Biochemist: Which surface does this minibinder cover? Its target is the DUF3293 domain-containing protein from Pseudazoarcus pumilus.

Target: MVALHLARRTVSGPLLRLPGEVKAVVANGSAIPPQMIAAYEAAEYRIEADPPIVLRMGQMSEPLAGLMVDKNMKSAAFLTACNPHGQMLGAADNATRTAALGAELERFAPLVLPACGVDPAGRWPDEPGFLALGCPPAIIEALGRRHRQNALVLCGEDAVPRLVLLR

Starting binder: FKEYLERLQREFLSIIENVSLENLQETKDEIDNFLLDELRETSDPEISRRYTSIVEKVHAKVREREAE

Backbone model:
């Protein structure tokens, strides 16, 4: 088995690798298409709080900071179960996935708020999800991978949303 | 339960230490899923904190392995 892979590699450079071998190469980098990463970074993450909160990547959110102080929470994370690995699913499938994620988050996080990812340009449909406050980041990352997501948004005490790539 | 959780942590860390880099992420995911299932079923806050700690330590060991 190893000899077969080595024989294919003797053809010059990684540019000649078959698409099936890309997973081994991607283990040294992200499997997520750059345009998807750009979309995640450009998205608005709308949180159903009172009043509503809108998170934008890299921008400190005063309303979120206030909410975290008021609730004595040290972190917040946005996670969706919709469209695993960026593969568009039907509304019923996404609703089922969203309900399952919500139930899990309620067991792991002290506070869970409905949320959605929104493309301000309208190029993709809103993705329902949740903001989970006070859930350990390691648990959030494990849940994101269980639900086959490419990425999640993590906020520390500074209330600055940061993209976390799971692949 | 305490002795069980300590043994469980030691075994998972050993698995991560010894697994090939090719299989590292899949093995991490399997361990994560087991621990998430246990966390979902426990209501005792102390046990929940111990499972969470195991997840965190497994992830730290994985990051160590990825830096090799």
């Amino acid at each position: 088995m190893v000899a077969l892979h080595l024989a294919r590699r003797t053809v010059s450079g990684p540019l000649l690798r078959l698409p099936g071998e890309v997973k081994a190469v991607v283990a040294n980098g992200s499997a997520i298409p750059p345009q998807m990463i750009a979309a995640y970074e450009a998205a608005e993450y709308r949180i159903e709080a009172d009043p509503p909160i809108v998170l934008r990547m890299g921008q400190m959110s005063e309303p979120l900071a206030g909410l975290m102080v008021d609730k004595n929470m040290k972190s917040a994370a946005f996670l969706t179960a919709c469209n695993p690995h960026g593969q568009m699913l039907g509304a019923a499938d996404n609703a089922t996935r969203t309900a399952a994620l919500g139930a899990e988050l309620e067991r792991f996080a002290p506070l869970v708020l409905p949320a959605c990812g929104v493309d301000p340009a309208g190029r993709w449909p809103d993705e329902p999800g949740f903001l989970a406050l006070g859930c350990p980041p390691a648990i959030i990352e494990a849940l994101g991978r269980r639900h086959r997501q490419n990425a999640l948004v993590l906020c520390g005490e500074d209330a600055v949303p940061r993209l976390v790539l799971l692949r | 339960f305490k002795e069980y959780l300590e043994r469980l942590q030691r075994e998972f860390l050993s698995i991560i230490e010894n697994v090939s880099l090719e299989n590292l992420q899949e093995t991490k995911d399997e361990i994560d899923n087991f621990l998430l299932d246990e966390l979902r079923e426990t209501s005792d806050p102390e046990i929940s904190r111990r499972y969470t700690s195991i997840v965190e330590k497994v992830h730290a060991k994985v990051r160590e392995r990825e830096a090799e």

Structural biologist: Its second and third helices cover a mostly helical target patch, where nonpolar Phe108, Pro136, Ala138, Ile139, Ala142 and Leu143 lie beside charged Glu104, Arg107, Arg145 and Arg146. All structures and binding effects here come from calculation, not measurement.

Biochemist: What does alanine in place of binder Leu39 do?

Structural biologist: The leucine, in helix 2, rests against target Phe108. The edit is predicted to be severely damaging. No reliable binding arrangement emerges, perhaps because this sequence depends on that nonpolar contact.

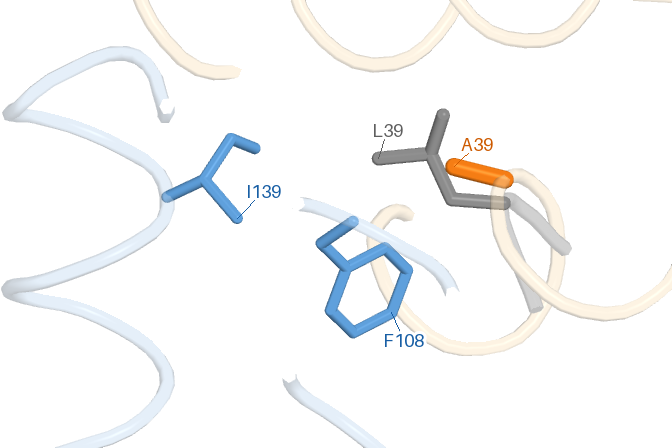
Alanine (orange) in place of Leu39 (gray), overlaid on the earlier pose, with target Phe108 and Ile139 (blue). Here and below, any dashes link polar atoms that lie close in one sampled model; the text goes by what most predictions agree on, which may be fewer bonds.

Biochemist: And lysine in place of Ser48?

Structural biologist: This helix 3 serine has no lasting target contact. Lysine comes out ahead in the prediction and joins the parent sequence, on which later steps build. Its length probably helps, allowing a hydrogen bond to target Arg107's backbone. The binder shifts, and its Thr52 leaves target Ile139.

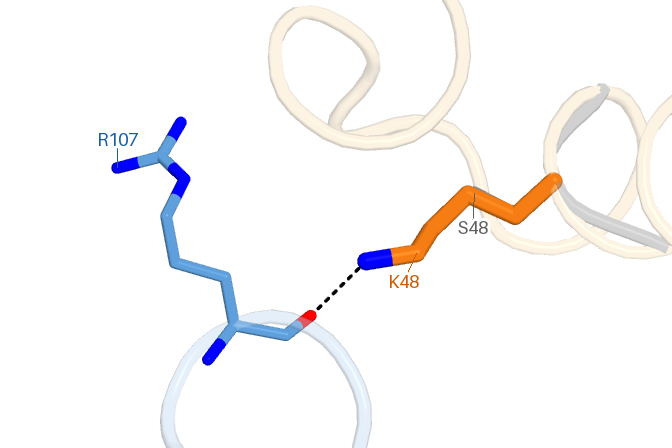
Lysine in place of Ser48 by target Arg107, with the old binder superimposed.

Biochemist: Phenylalanine in place of Leu21?

Structural biologist: Leu21, in helix 2, lies outside the interface. The edit is predicted to be neutral and is dropped. The ring finds no partner either, though binder Phe34 now meets target Val2.

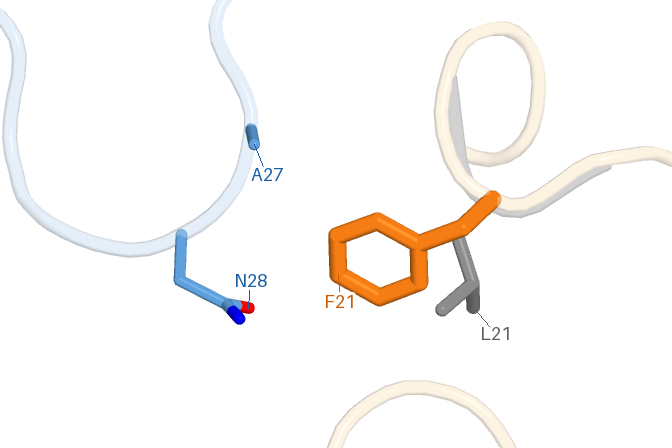
Phenylalanine in place of Leu21, with target Ala27 and Asn28 and the old binder superimposed.

Biochemist: Isoleucine in place of Arg40, with aspartate in place of Glu56?

Structural biologist: Arg40, in helix 2, salt-bridges target Glu104, contacts Arg107 and sits near like-charged Arg146. Glu56, in helix 3, grazes target Pro136 and Ala138. The calculation strongly disfavors the pair. Isoleucine gains target Phe108 but loses the salt bridge, and binder Val55 leaves target Ala138. Neither edit can be blamed alone.

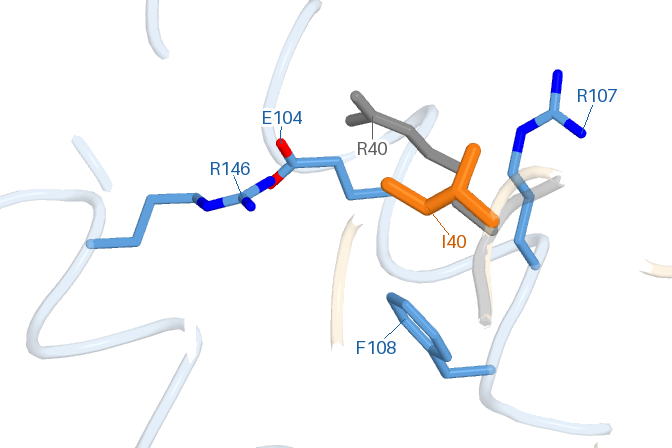
Isoleucine in place of Arg40 among target Glu104, Arg107, Phe108 and Arg146, with the old binder superimposed.

Biochemist: Alanine in place of Glu30?

Structural biologist: This helix 2 glutamate has no stable target partner. The variant comes out far behind in the prediction and cannot be placed reliably. The contacts don't explain why.

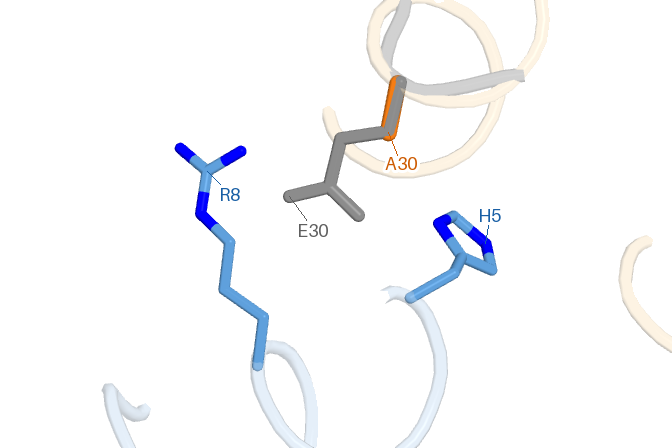
Alanine in place of Glu30, overlaid on the earlier pose, with target His5 and Arg8.

Biochemist: What about leucine in place of Glu11?

Structural biologist: Glu11, in helix 1, only brushes target Val2. Leucine is predicted to be tolerated, without gain, and isn't kept. It makes no lasting contact, suggesting a peripheral position.

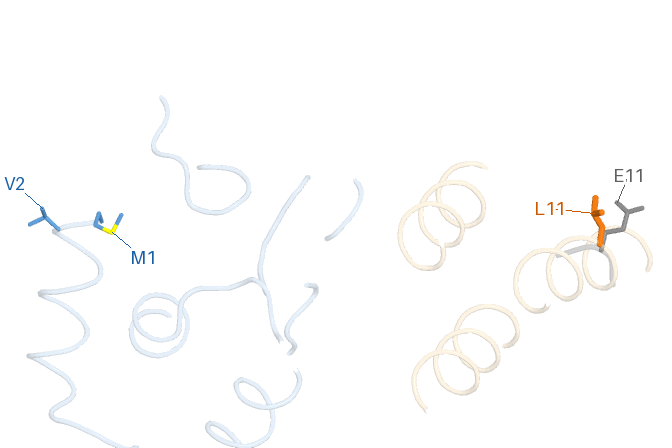
Leucine in place of Glu11, with target Met1 and Val2.

Biochemist: Phenylalanine in place of Val55?

Structural biologist: Val55, in helix 3, sits against target Ala138 and Ile139. This step is predicted to be highly deleterious. The ring also reaches Ala142, but binder Leu36 loses target Ile139 and binder Lys48 loses its hydrogen bond. The bulk probably displaces the binder.

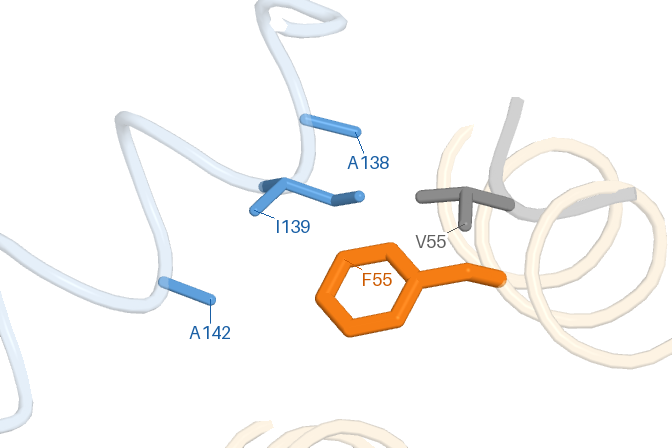
Phenylalanine in place of Val55, with target Ala138, Ile139 and Ala142.

Biochemist: Arginine in place of Glu22?

Structural biologist: Glu22, in helix 2, doesn't steadily engage the target. Arginine is heavily disfavored by the calculation, leaving no convincing complex. Added positive charge might suit this arginine-rich patch poorly, but no contact shows that.

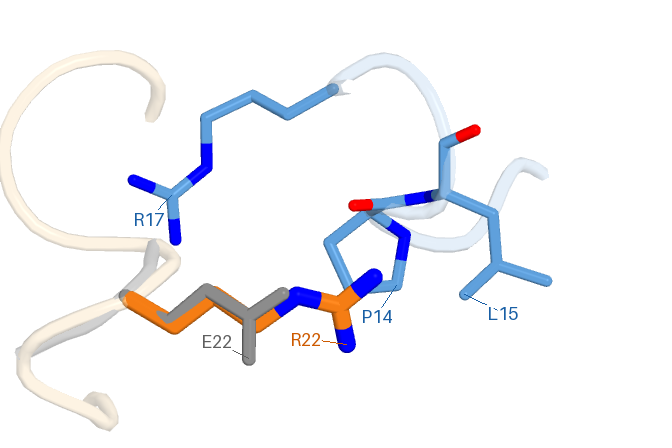
Arginine in place of Glu22, overlaid on the earlier pose, with target Pro14, Leu15 and Arg17.

Biochemist: And asparagine in place of Asp29?

Structural biologist: From helix 2, Asp29 forms a salt bridge with target Arg145. Asparagine is predicted to be very damaging, and the binder's placement becomes uncertain. The two side chains are similar in size, so the charge likely matters.

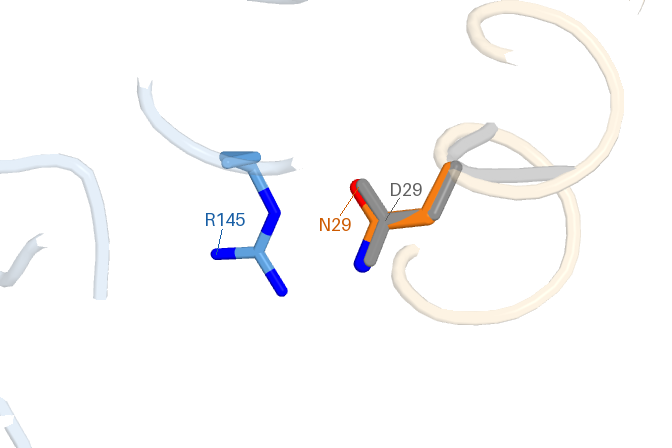
Asparagine in place of Asp29, overlaid on the earlier pose, with target Arg145.

Biochemist: Leucine in place of Arg40, with valine in place of Thr52?

Structural biologist: Arg40 still engages target Glu104 and Arg107, while Thr52, in helix 3, touches target Pro136. The pair is predicted to be beneficial, and both enter the parent sequence. Leucine lies against target Glu104, Arg107 and Phe108, keeping the backbone hydrogen bond to Arg107, and valine adds Ile139. Nonpolar packing may outweigh the lost salt bridge. The isoleucine variant also reaches Phe108, however, so side-chain shape or the companion edit could make the difference.

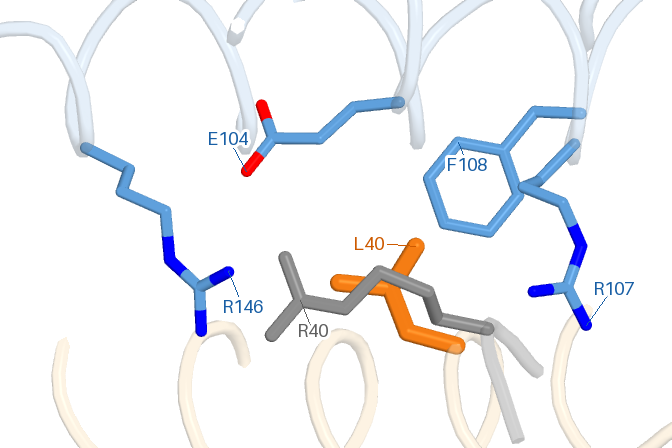
Leucine in place of Arg40, with target Glu104, Arg107, Phe108 and Arg146.

Biochemist: What does alanine in place of Leu39 do in this parent sequence?

Structural biologist: Leu39 still contacts target Phe108. Here alanine is predicted to be advantageous and is kept. It touches Phe108, and binder Lys48 and Val52 now reach that ring too. With its neighbors changed, a small residue plausibly lets them settle closer, whereas in the starting binder it may simply remove support.

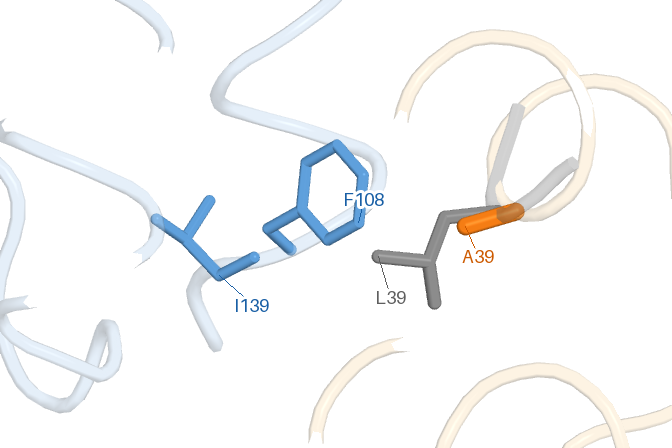
Alanine in place of Leu39, with target Phe108 and Ile139.

Biochemist: And phenylalanine in place of Leu21 now?

Structural biologist: Leu21 remains off the interface. The variant comes out level in the prediction, so leucine stays. The ring again engages nothing on the target.

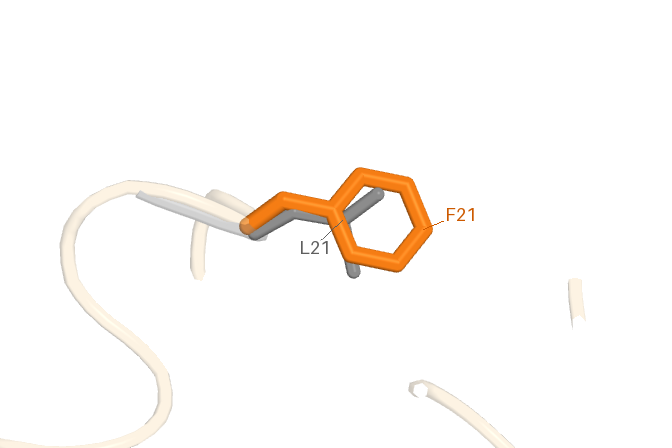
Phenylalanine in place of Leu21, with the old binder superimposed.

Biochemist: Glutamate in place of Asp32, with proline in place of Glu56?

Structural biologist: Asp32, in helix 2, rests on target Ala142, and Glu56 skims target Pro136 and Ala138. This step comes out far behind in the prediction. Glu32 gains a salt bridge to target Arg145, but binder Asp29 and Gln25 lose that arginine. Proline meets target Ala138 and may distort helix 3. Either edit could be responsible.

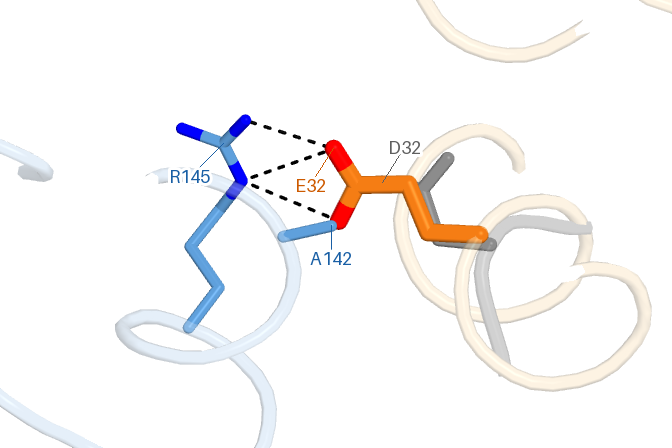
Glutamate in place of Asp32 by target Ala142 and Arg145, with the old binder superimposed.

Biochemist: Aspartate in place of Ser43, with tyrosine in place of Arg50?

Structural biologist: Neither the loop serine nor the helix 3 arginine has a steady target partner. Together the edits are predicted to be neutral and aren't kept. Aspartate forms a salt bridge with target Arg107 while binder Lys48 loses target Phe108, possibly an even trade.

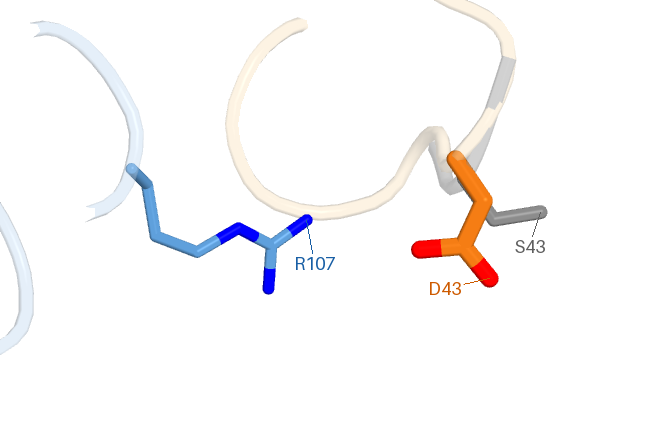
Aspartate in place of Ser43, with target Arg107.

Biochemist: Tyrosine in place of Leu36?

Structural biologist: Leu36, in helix 2, nestles among target Phe108, Ile139, Ala142 and Leu143. Tyrosine is predicted to be severely deleterious, with no dependable docking. Its larger ring and polar hydroxyl probably fit this nonpolar site badly.

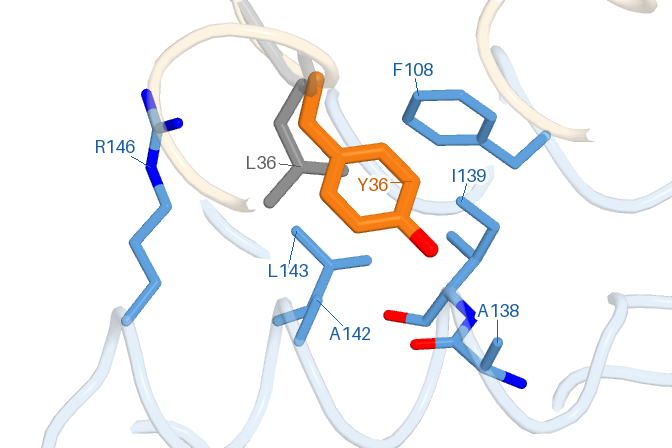
Tyrosine in place of Leu36, overlaid on the earlier pose, with target Phe108, Ile139, Ala142 and Leu143.

Biochemist: Serine in place of Lys48, with lysine in place of Glu56?

Structural biologist: Lys48 hydrogen-bonds to target Arg107's backbone, despite their like charges, and leans on Phe108. Glu56 grazes target Pro136 and Ala138. The pair is disfavored by the calculation. Serine hardly reaches Arg107 or Phe108, and Lys56 meets Pro136 as binder Val52 loses it. Losing the long Lys48 side chain is a plausible cause, though this step doesn't isolate it.

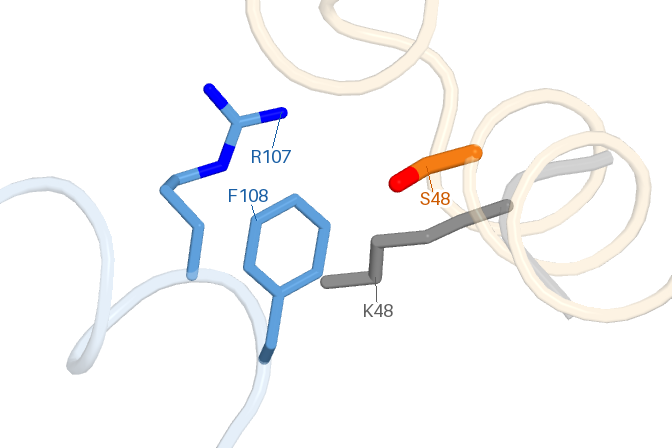
Serine in place of Lys48, with target Arg107 and Phe108.

Biochemist: Aspartate in place of Ser43 by itself?

Structural biologist: The serine still lacks a stable target contact. Aspartate is predicted to be neutral, leaving the parent sequence unchanged. No salt bridge appears this time, and binder Tyr4 and Leu8 meet target Val2 without evident benefit.

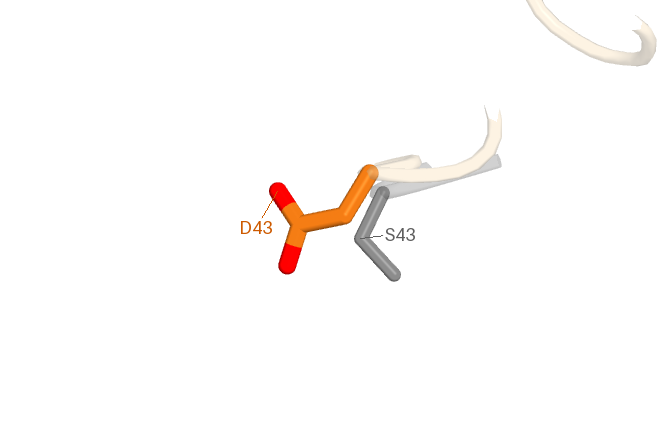
Aspartate in place of Ser43, with the old binder superimposed.

Biochemist: Which design is best overall?

Structural biologist: The one with alanine in place of Leu39, leucine in place of Arg40, lysine in place of Ser48 and valine in place of Thr52. It comes out far ahead of the start in the prediction, with a confidently modelled interface.

Final binder: FKEYLERLQREFLSIIENVSLENLQETKDEIDNFLLDEALETSDPEIKRRYVSIVEKVHAKVREREAE

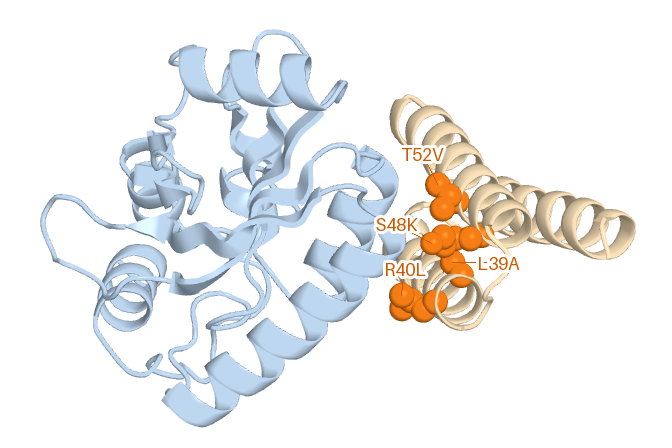
The final complex, with the target pale blue, the binder pale orange and the changed side chains as orange spheres.

Biochemist: So what does this target want from a binder?

Structural biologist: The predictions favor moderately sized aliphatic side chains on the nonpolar patch: binder Leu36 and Val55, plus Leu40 and Val52 as a pair. They favor Lys48 reaching target Arg107's backbone, and small Ala39 only once its neighbors are changed. At the charged edge, binder Asp29 pairs with target Arg145, and Asp37, never edited, with target Arg146.

They disfavor aromatic bulk at binder positions 36 and 55, neutralizing Asp29 and, for less clear reasons, the edits removing Glu22 or Glu30. Every variant at Glu56 also falls behind, though always with a second edit. A new contact tends not to pay in these predictions when it costs established ones.